The target is the epsilon chain of ATP synthase from Myxococcota, a small subunit of the enzyme's central stalk.

Target sequence: MADILMLEVTTPTGLALETEAEYVQAPSVQGEFGVLPNHLPVLAALKCGLMKYKANGQTHVACIGPGFIEAEPDRVIVLSDLFASPESIDVDEAKKELDEAVKTLAAYGERHEGPEYEELQRDIDWAQARIDCVAEADRLS

The site is mostly strands, with adjoining loops and a helix. A 91-residue minibinder meets it with helices 1, 3 and 4 and a loop.

Starting binder: MSVEKQVKERKLSKWFDLTERKAREELPPEEAEEIVRRLDEARAIPDFTERLKAFYFAAMGAIRRGVRWESFMREAEEAIREAEREVAAEQ

Predicted complex (target, then binder):
């Protein structure tokens, strides 16, 4: 029997990725989290960051937003509000978005709370994740 | 059921309870009742993965309606540790 798991990534807008994988590495809130086939059952929370997976001998990277990961011996399900593959990322646009969000954050001064601040921090995190995703994809190529 | 599956079930149960509480505390009553209805429907799903997916969509619905994201995620992380501790103590 081949040691393969099925990886699914689902966002609120639908299925973002479905593939066989030899492993999955995800950005858990408690640190980087790796799943191999036959992994014991687990449920964990994810933060915004890079997910890596190996399929057909090739290591791939994608960026995901906060969410949840469920693992069983033969499958991994990732539920995240955001997903992007490196091929879909306009890194210059992401850098512009990061710069604009950082400038807006600086205008808040010492007031670091509330819905607008939290949305801004999420925007910063997502822009940074997309930038990092392209950089990591370049490193892996 | 194995300890690992008991922990998974406990975590998800706590996340349901958290989301219901946050919705009632932070949303207008009519919005909170809608989220609670969706959570109640999701709780009834027998399959764990499908229950988790339904939970996720209800929770994101609550966030979109105004539940504060940062405190929700912080408390979801705390629930992980609490669930692990509770199951361990029951062994």
């Amino acid at each position: 029997m081949a040691d393969i798991l099925m990886l699914e990534v689902t966002t609120p807008t639908g299925l973002a990725l479905e593939t066989e994988a030899e492993y999955v590495q995800a950005p858990s809130v408690q640190g980087e989290f790796g799943v191999l086939p036959n992994h014991l059952p687990v449920l964990a929370a994810l933060k915004c960051g890079l997910m890596k997976y190996k399929a057909n001998g090739q290591t791939h990277v994608a960026c995901i937003g906060p969410g949840f990961i469920e693992a069983e011996p033969d499958r991994v399900i990732v539920l995240s509000d955001l997903f992007a593959s490196p091929e879909s990322i306009d890194v210059d646009e992401a850098k512009k978005e990061l710069d604009e969000a950082v400038k807006t954050l600086a205008a808040y001064g010492e007031r670091h709370e509330g819905p607008e601040y939290e949305e801004l921090q999420r925007d910063i995190d997502w822009a940074q994740a997309r930038i990092d995703c392209v950089a990591e994809a370049d490193r892996l190529s | 059921m194995s300890v690992e599956k008991q922990v998974k079930e406990r975590k998800l149960s706590k996340w349901f309870d958290l989301t219901e509480r946050k919705a009632r505390e932070e949303l207008p009553p009519e919005e909170a009742e809608e989220i609670v209805r969706r959570l109640d429907e999701a709780r009834a799903i027998p399959d764990f993965t499908e229950r988790l997916k339904a939970f996720y969509f209800a929770a994101m619905g609550a966030i979109r309606r105004g539940v504060r994201w940062e405190s929700f995620m912080r408390e979801a992380e705390e629930a992980i540790r609490e669930a692990e501790r509770e199951v361990a103590a029951e062994q």

On the target, hydrophobic Pro12, Leu43, Phe68 and Leu79 share the site with charged Glu8, Glu70, Glu72, Arg75, Glu118 and Arg122. Every structure and effect on binding here is computed rather than measured. Each variant carries replacements in the parent sequence, meaning the best binder so far.

Q: Does K11R+E77P leave the binder's affinity intact?

A: No, predicted affinity drops sharply. In helix 1, Arg11 keeps lysine's hydrogen bond to the backbone of target Leu43. In helix 4, Pro77 loses glutamate's contact with target Val29. Proline disrupts helices, making it the likelier cause, though the pair is tested together.

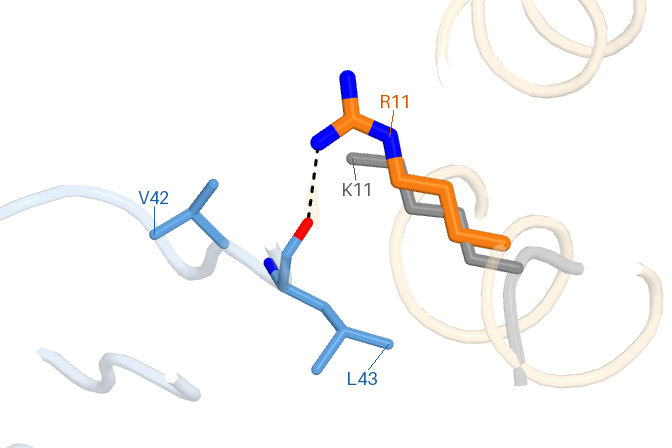
K11R beside target Val42 and Leu43, with the old side chain gray, the new one orange and target residues blue. Dashes in these pictures mark polar contacts in a single prediction; the text follows the consensus of the predictions, so the two can differ.

Q: Could E4V+Y56I give the binder a tighter hold on the target?

A: No, the predicted hold is far looser. In the parent, Glu4 in helix 1 touches target Leu40 and Pro41, while Tyr56 in helix 3 nestles among target Pro12, Phe68, Leu79 and Ser80. The variant cannot be placed reliably, so its contacts offer no explanation.

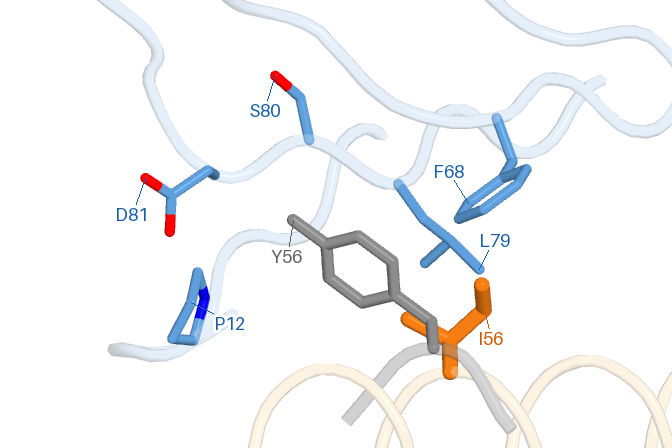
Y56I with target Pro12, Phe68, Leu79, Ser80 and Asp81.

Q: Which bin does F48R belong in: stronger binder, weaker binder, or no change?

A: A much weaker binder, as modelled. This helix 3 position trades packing against target Glu70 for a salt bridge, while binder Lys8 loses target Val42 and Leu43. The charge pair apparently cannot repay the lost packing.

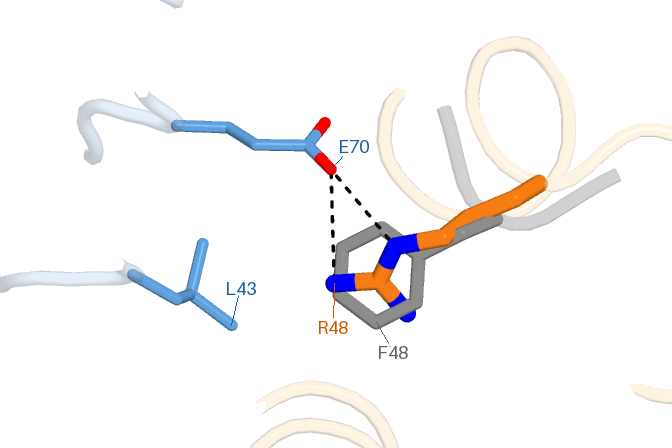
F48R with target Leu43 and Glu70.

Q: Is affinity unchanged by Y56F?

A: No, predicted affinity actually increases. Removing the hydroxyl gives up hydrogen bonds to the backbone of target Ser80 and Asp81, but the ring keeps its packing and adds target Thr11. Binder Met60 also reaches target Pro12. A nonpolar ring probably settles better into this largely hydrophobic patch. Y56F joins the parent sequence.

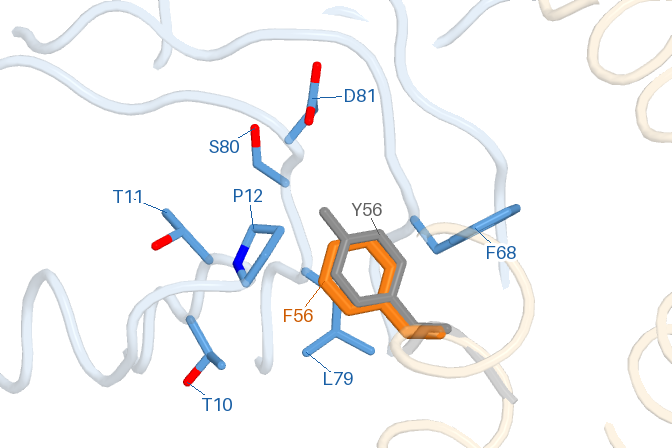
Y56F with target Thr10, Thr11, Pro12, Phe68, Leu79, Ser80 and Asp81.

Q: Could E4H tighten the hold?

A: No, the computed hold stays similar. Histidine lies against target Leu40 and Pro41 just as glutamate does, suggesting that this contact needs no negative charge. The parent keeps Glu4.

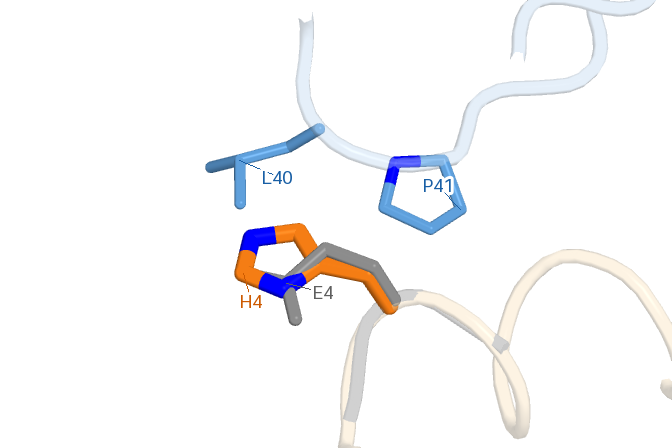
E4H with target Leu40 and Pro41.

Q: How would you sort E4L+F55H: stronger, weaker, or no change?

A: Weaker, by prediction. Leu4 preserves the contacts with target Leu40 and Pro41, but His55 in helix 3 loses phenylalanine's packing against target Phe68. The more polar ring may be the cause, although neither replacement is isolated.

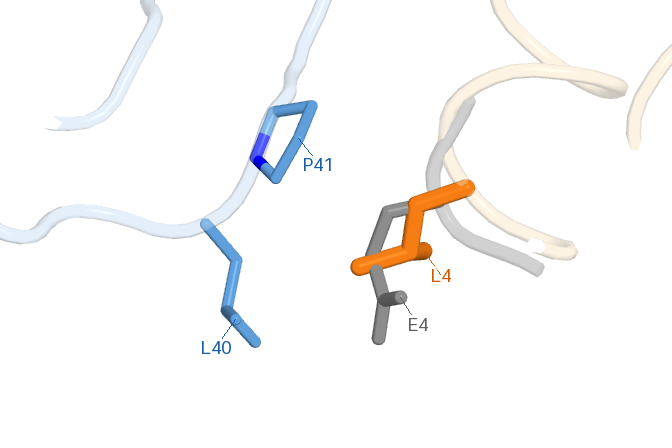
E4L with target Leu40 and Pro41.

Q: Does R68A+I80R leave affinity intact?

A: No, predicted affinity falls steeply. The binder's loop residue Arg68 forms a salt bridge with target Glu118 and touches Gly114 and Pro115; alanine only grazes Glu118. In helix 4, Arg80 loses isoleucine's faint contacts with target Gln30 and Ala45. Losing the loop's anchor plausibly matters, but either replacement could contribute.

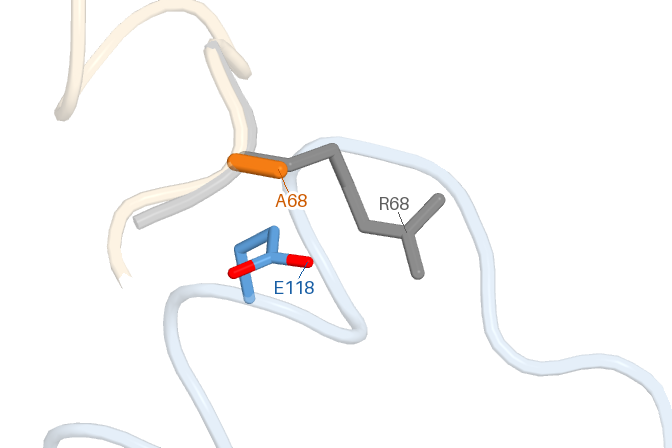
R68A near target Glu118, with the old binder laid onto the new pose.

Q: Might K5R+W69Q give a tighter hold?

A: Yes, a tighter hold is predicted. Arg5 in helix 1 lets go of target Pro41, and Gln69 in helix 4 only brushes target Pro66 and Arg122, where tryptophan packs. Binder Met73, however, gains target Gly67 and Phe68. Removing bulk may let helix 4 settle, but the credit belongs to the pair. Both enter the parent sequence.

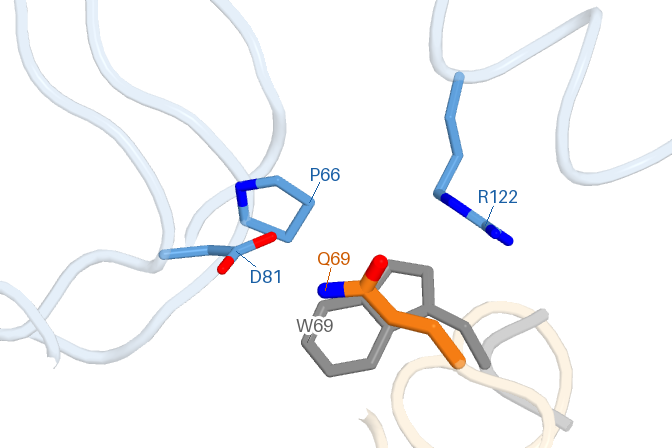
W69Q with target Pro66, Asp81 and Arg122.

Q: Where does F55W go: stronger binder, weaker binder, or no change?

A: Essentially no predicted change. Tryptophan meets target Phe68 as phenylalanine does, while binder Met73 loses target Gly67. The larger ring seems tolerated without benefit, and Phe55 stays.

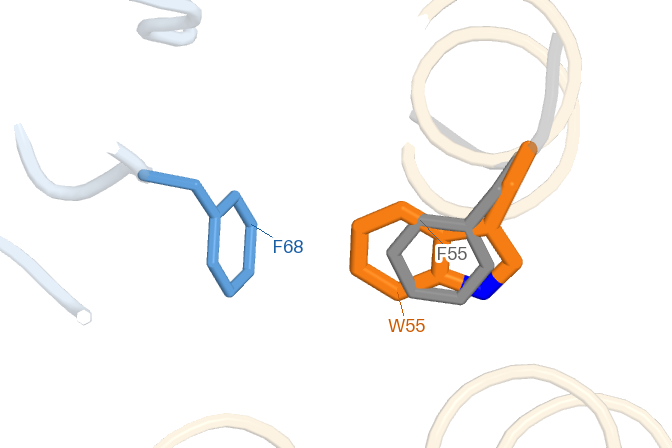
F55W with target Phe68.

Q: Does T49W preserve affinity?

A: No, computed affinity drops a long way. Thr49 in helix 3 hydrogen-bonds to target Glu70 and Arg75. Tryptophan exchanges both bonds for packing against target Ile77. A small hydroxyl-bearing side chain appears better suited to these charged neighbours.

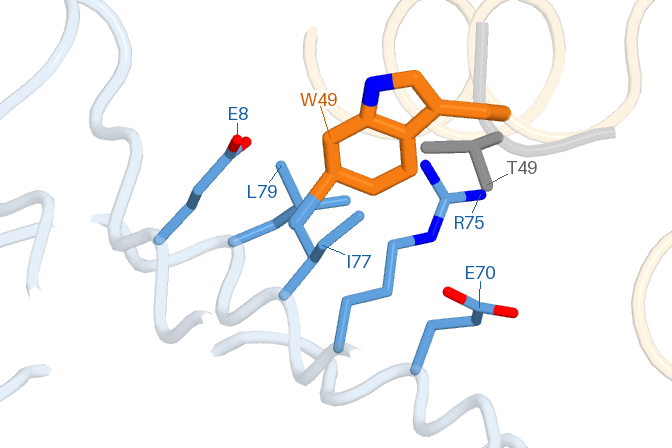
T49W with target Glu8, Glu70, Arg75, Ile77 and Leu79.

Q: Could F48L+M73A strengthen the grip?

A: No, the modelled grip is far looser. Leu48 loses target Glu70, and the binder sits differently, with Ala73 against target Ala45 instead of methionine's partners Pro66, Gly67 and Phe68. Shrinking both side chains probably removes support for the parent's orientation.

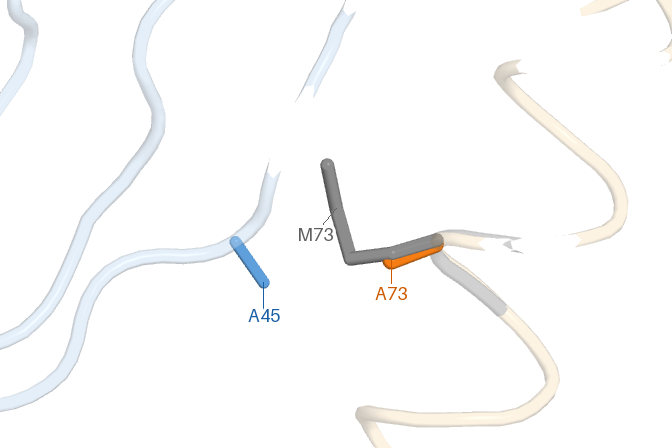
M73A near target Ala45, with the old binder laid onto the new pose.

Q: Which bin takes I80S: stronger, weaker, or no change?

A: No appreciable change is predicted. In the current parent, Ile80 rests against target Ala44 and Ala45. Serine makes no lasting contact, so that packing seems dispensable. The parent retains Ile80.

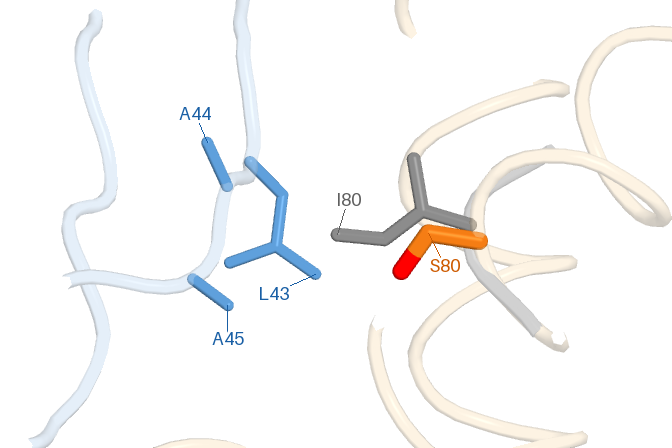
I80S with target Leu43, Ala44 and Ala45.

Q: Is affinity intact after R68T+F72A?

A: No, predicted affinity is much lower. Thr68 touches target Gly114 and Glu118 but cannot form arginine's salt bridge. Ala72 in helix 4 loses phenylalanine's glancing contact with target Phe68. The missing charge, the missing ring or both could be responsible.

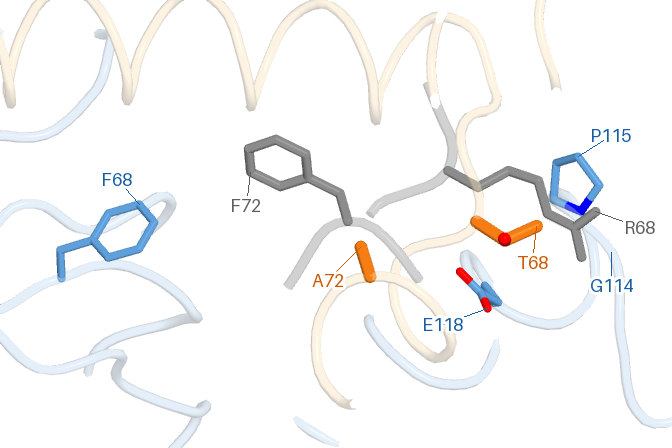
R68T+F72A with target Phe68, Gly114, Pro115 and Glu118.

Q: Could K8D+L52N give the binder a tighter hold?

A: No, a much looser hold is expected. Lys8 in helix 1 forms salt bridges with target Glu70 and Glu72, whereas aspartate puts a like charge beside Glu72. Leu52 in helix 3 packs against target Leu43, Glu70 and Leu79, whereas asparagine offers just a hydrogen bond to Glu70. The binder docks differently, plausibly through both repulsion and lost packing.

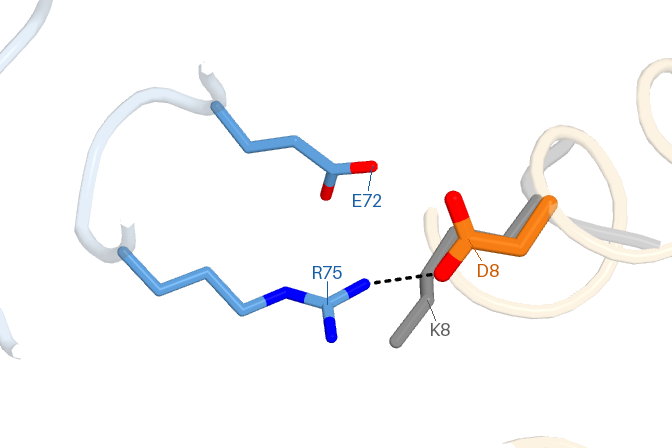
K8D near target Glu72 and Arg75, with the old binder laid onto the new pose.

Q: How does F72K sort: stronger, weaker, or no change?

A: Far weaker in the prediction. Phe72 only skims target Phe68, so losing that contact explains little. Binder Glu70 also loses its salt bridge to target Arg122, and binder Phe56 loses target Thr11. The ring may support the binder's own packing in a way charged lysine cannot.

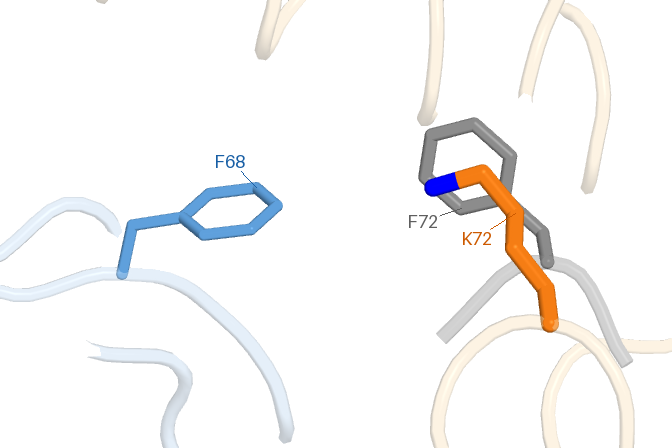
F72K with target Phe68.

Q: Does E77D leave affinity intact?

A: Yes, predicted affinity is about the same. Aspartate keeps target Val29 and adds a hydrogen bond to target Gln30, while binder Glu70 loses its salt bridge to target Arg122. The effects may cancel, and Glu77 stays.

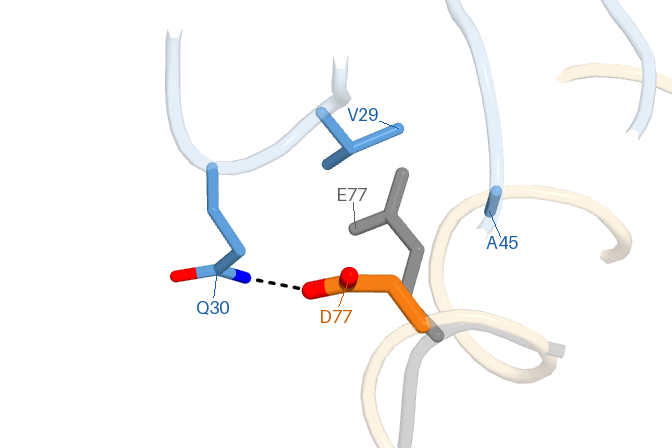
E77D with target Val29, Gln30 and Ala45.

Q: Might K11R+R81A tighten the hold?

A: No, the modelled hold stays similar. Arg11 again bonds to the backbone of target Leu43, and position 81 in helix 4 has no stable target contact either way. Neither is kept, but the tolerance of Arg11 points to proline as the problem in K11R+E77P.

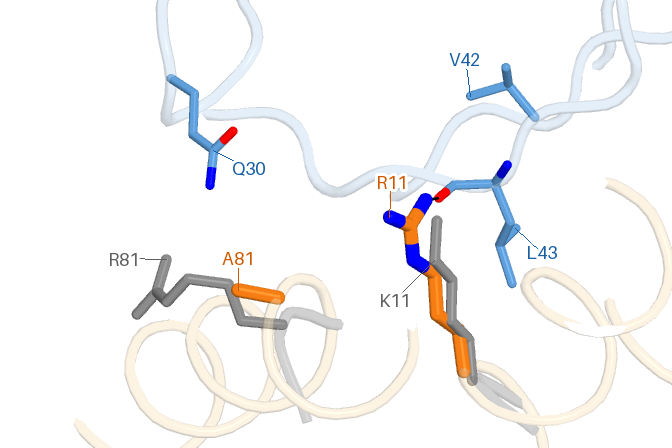
K11R+R81A with target Gln30, Val42 and Leu43.

Q: Where does W15R belong: stronger binder, weaker binder, or no change?

A: A far weaker binder is predicted. Trp15 in helix 1 covers target Leu43 and Phe68. Arginine instead pairs with target Glu70, the binder shifts, and its Glu4 and Lys8 lose target Pro41. A salt bridge seems a poor substitute for covering this hydrophobic surface.

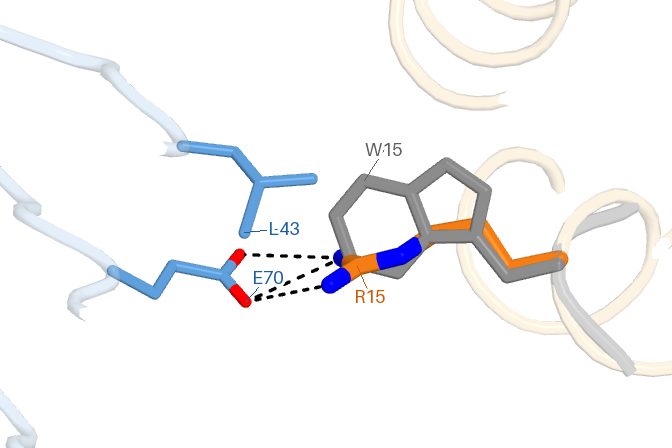
W15R near target Leu43 and Glu70, with the old binder laid onto the new pose.

The best design overall is K5R+Y56F+W69Q, predicted to bind far better than the start, with a confidently modelled interface.

Final binder: MSVERQVKERKLSKWFDLTERKAREELPPEEAEEIVRRLDEARAIPDFTERLKAFFFAAMGAIRRGVRQESFMREAEEAIREAEREVAAEQ

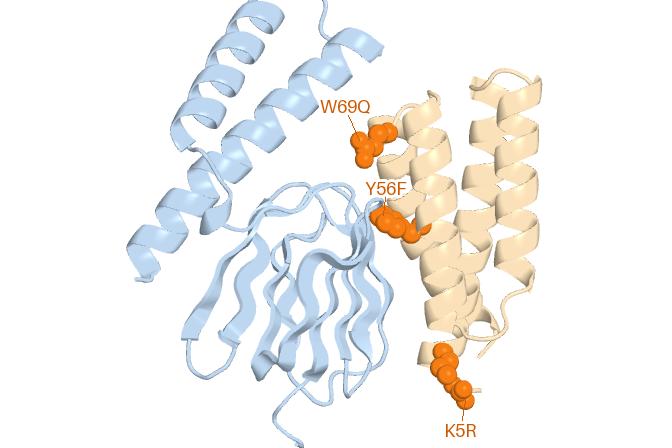
The final complex, with the target pale blue, the binder pale orange and side chains that differ from the start as orange spheres.

What does this target want from a binder? The predictions favor hydrophobic cover for target Pro12, Leu43, Phe68 and Leu79, supplied by binder Trp15, Leu52, phenylalanine or tryptophan at 55, and phenylalanine in preference to tyrosine at 56. Binder Phe48 and Phe72 are worth keeping, and probably Met73, whose packing grows when Arg5 and Gln69 arrive together.

Around that centre, they favor matched polar partners: binder Thr49 for target Glu70 and Arg75 and, judging from paired replacements, positive side chains at binder position 8 for target Glu70 and Glu72 and at binder position 68 for target Glu118. Binder positions 4, 11, 77, 80 and 81 allow some variation. The predictions argue against charged replacements for the binder's rings at 15, 48 and 72, even where a salt bridge results, against a bulky ring at 49, and probably against proline within helix 4.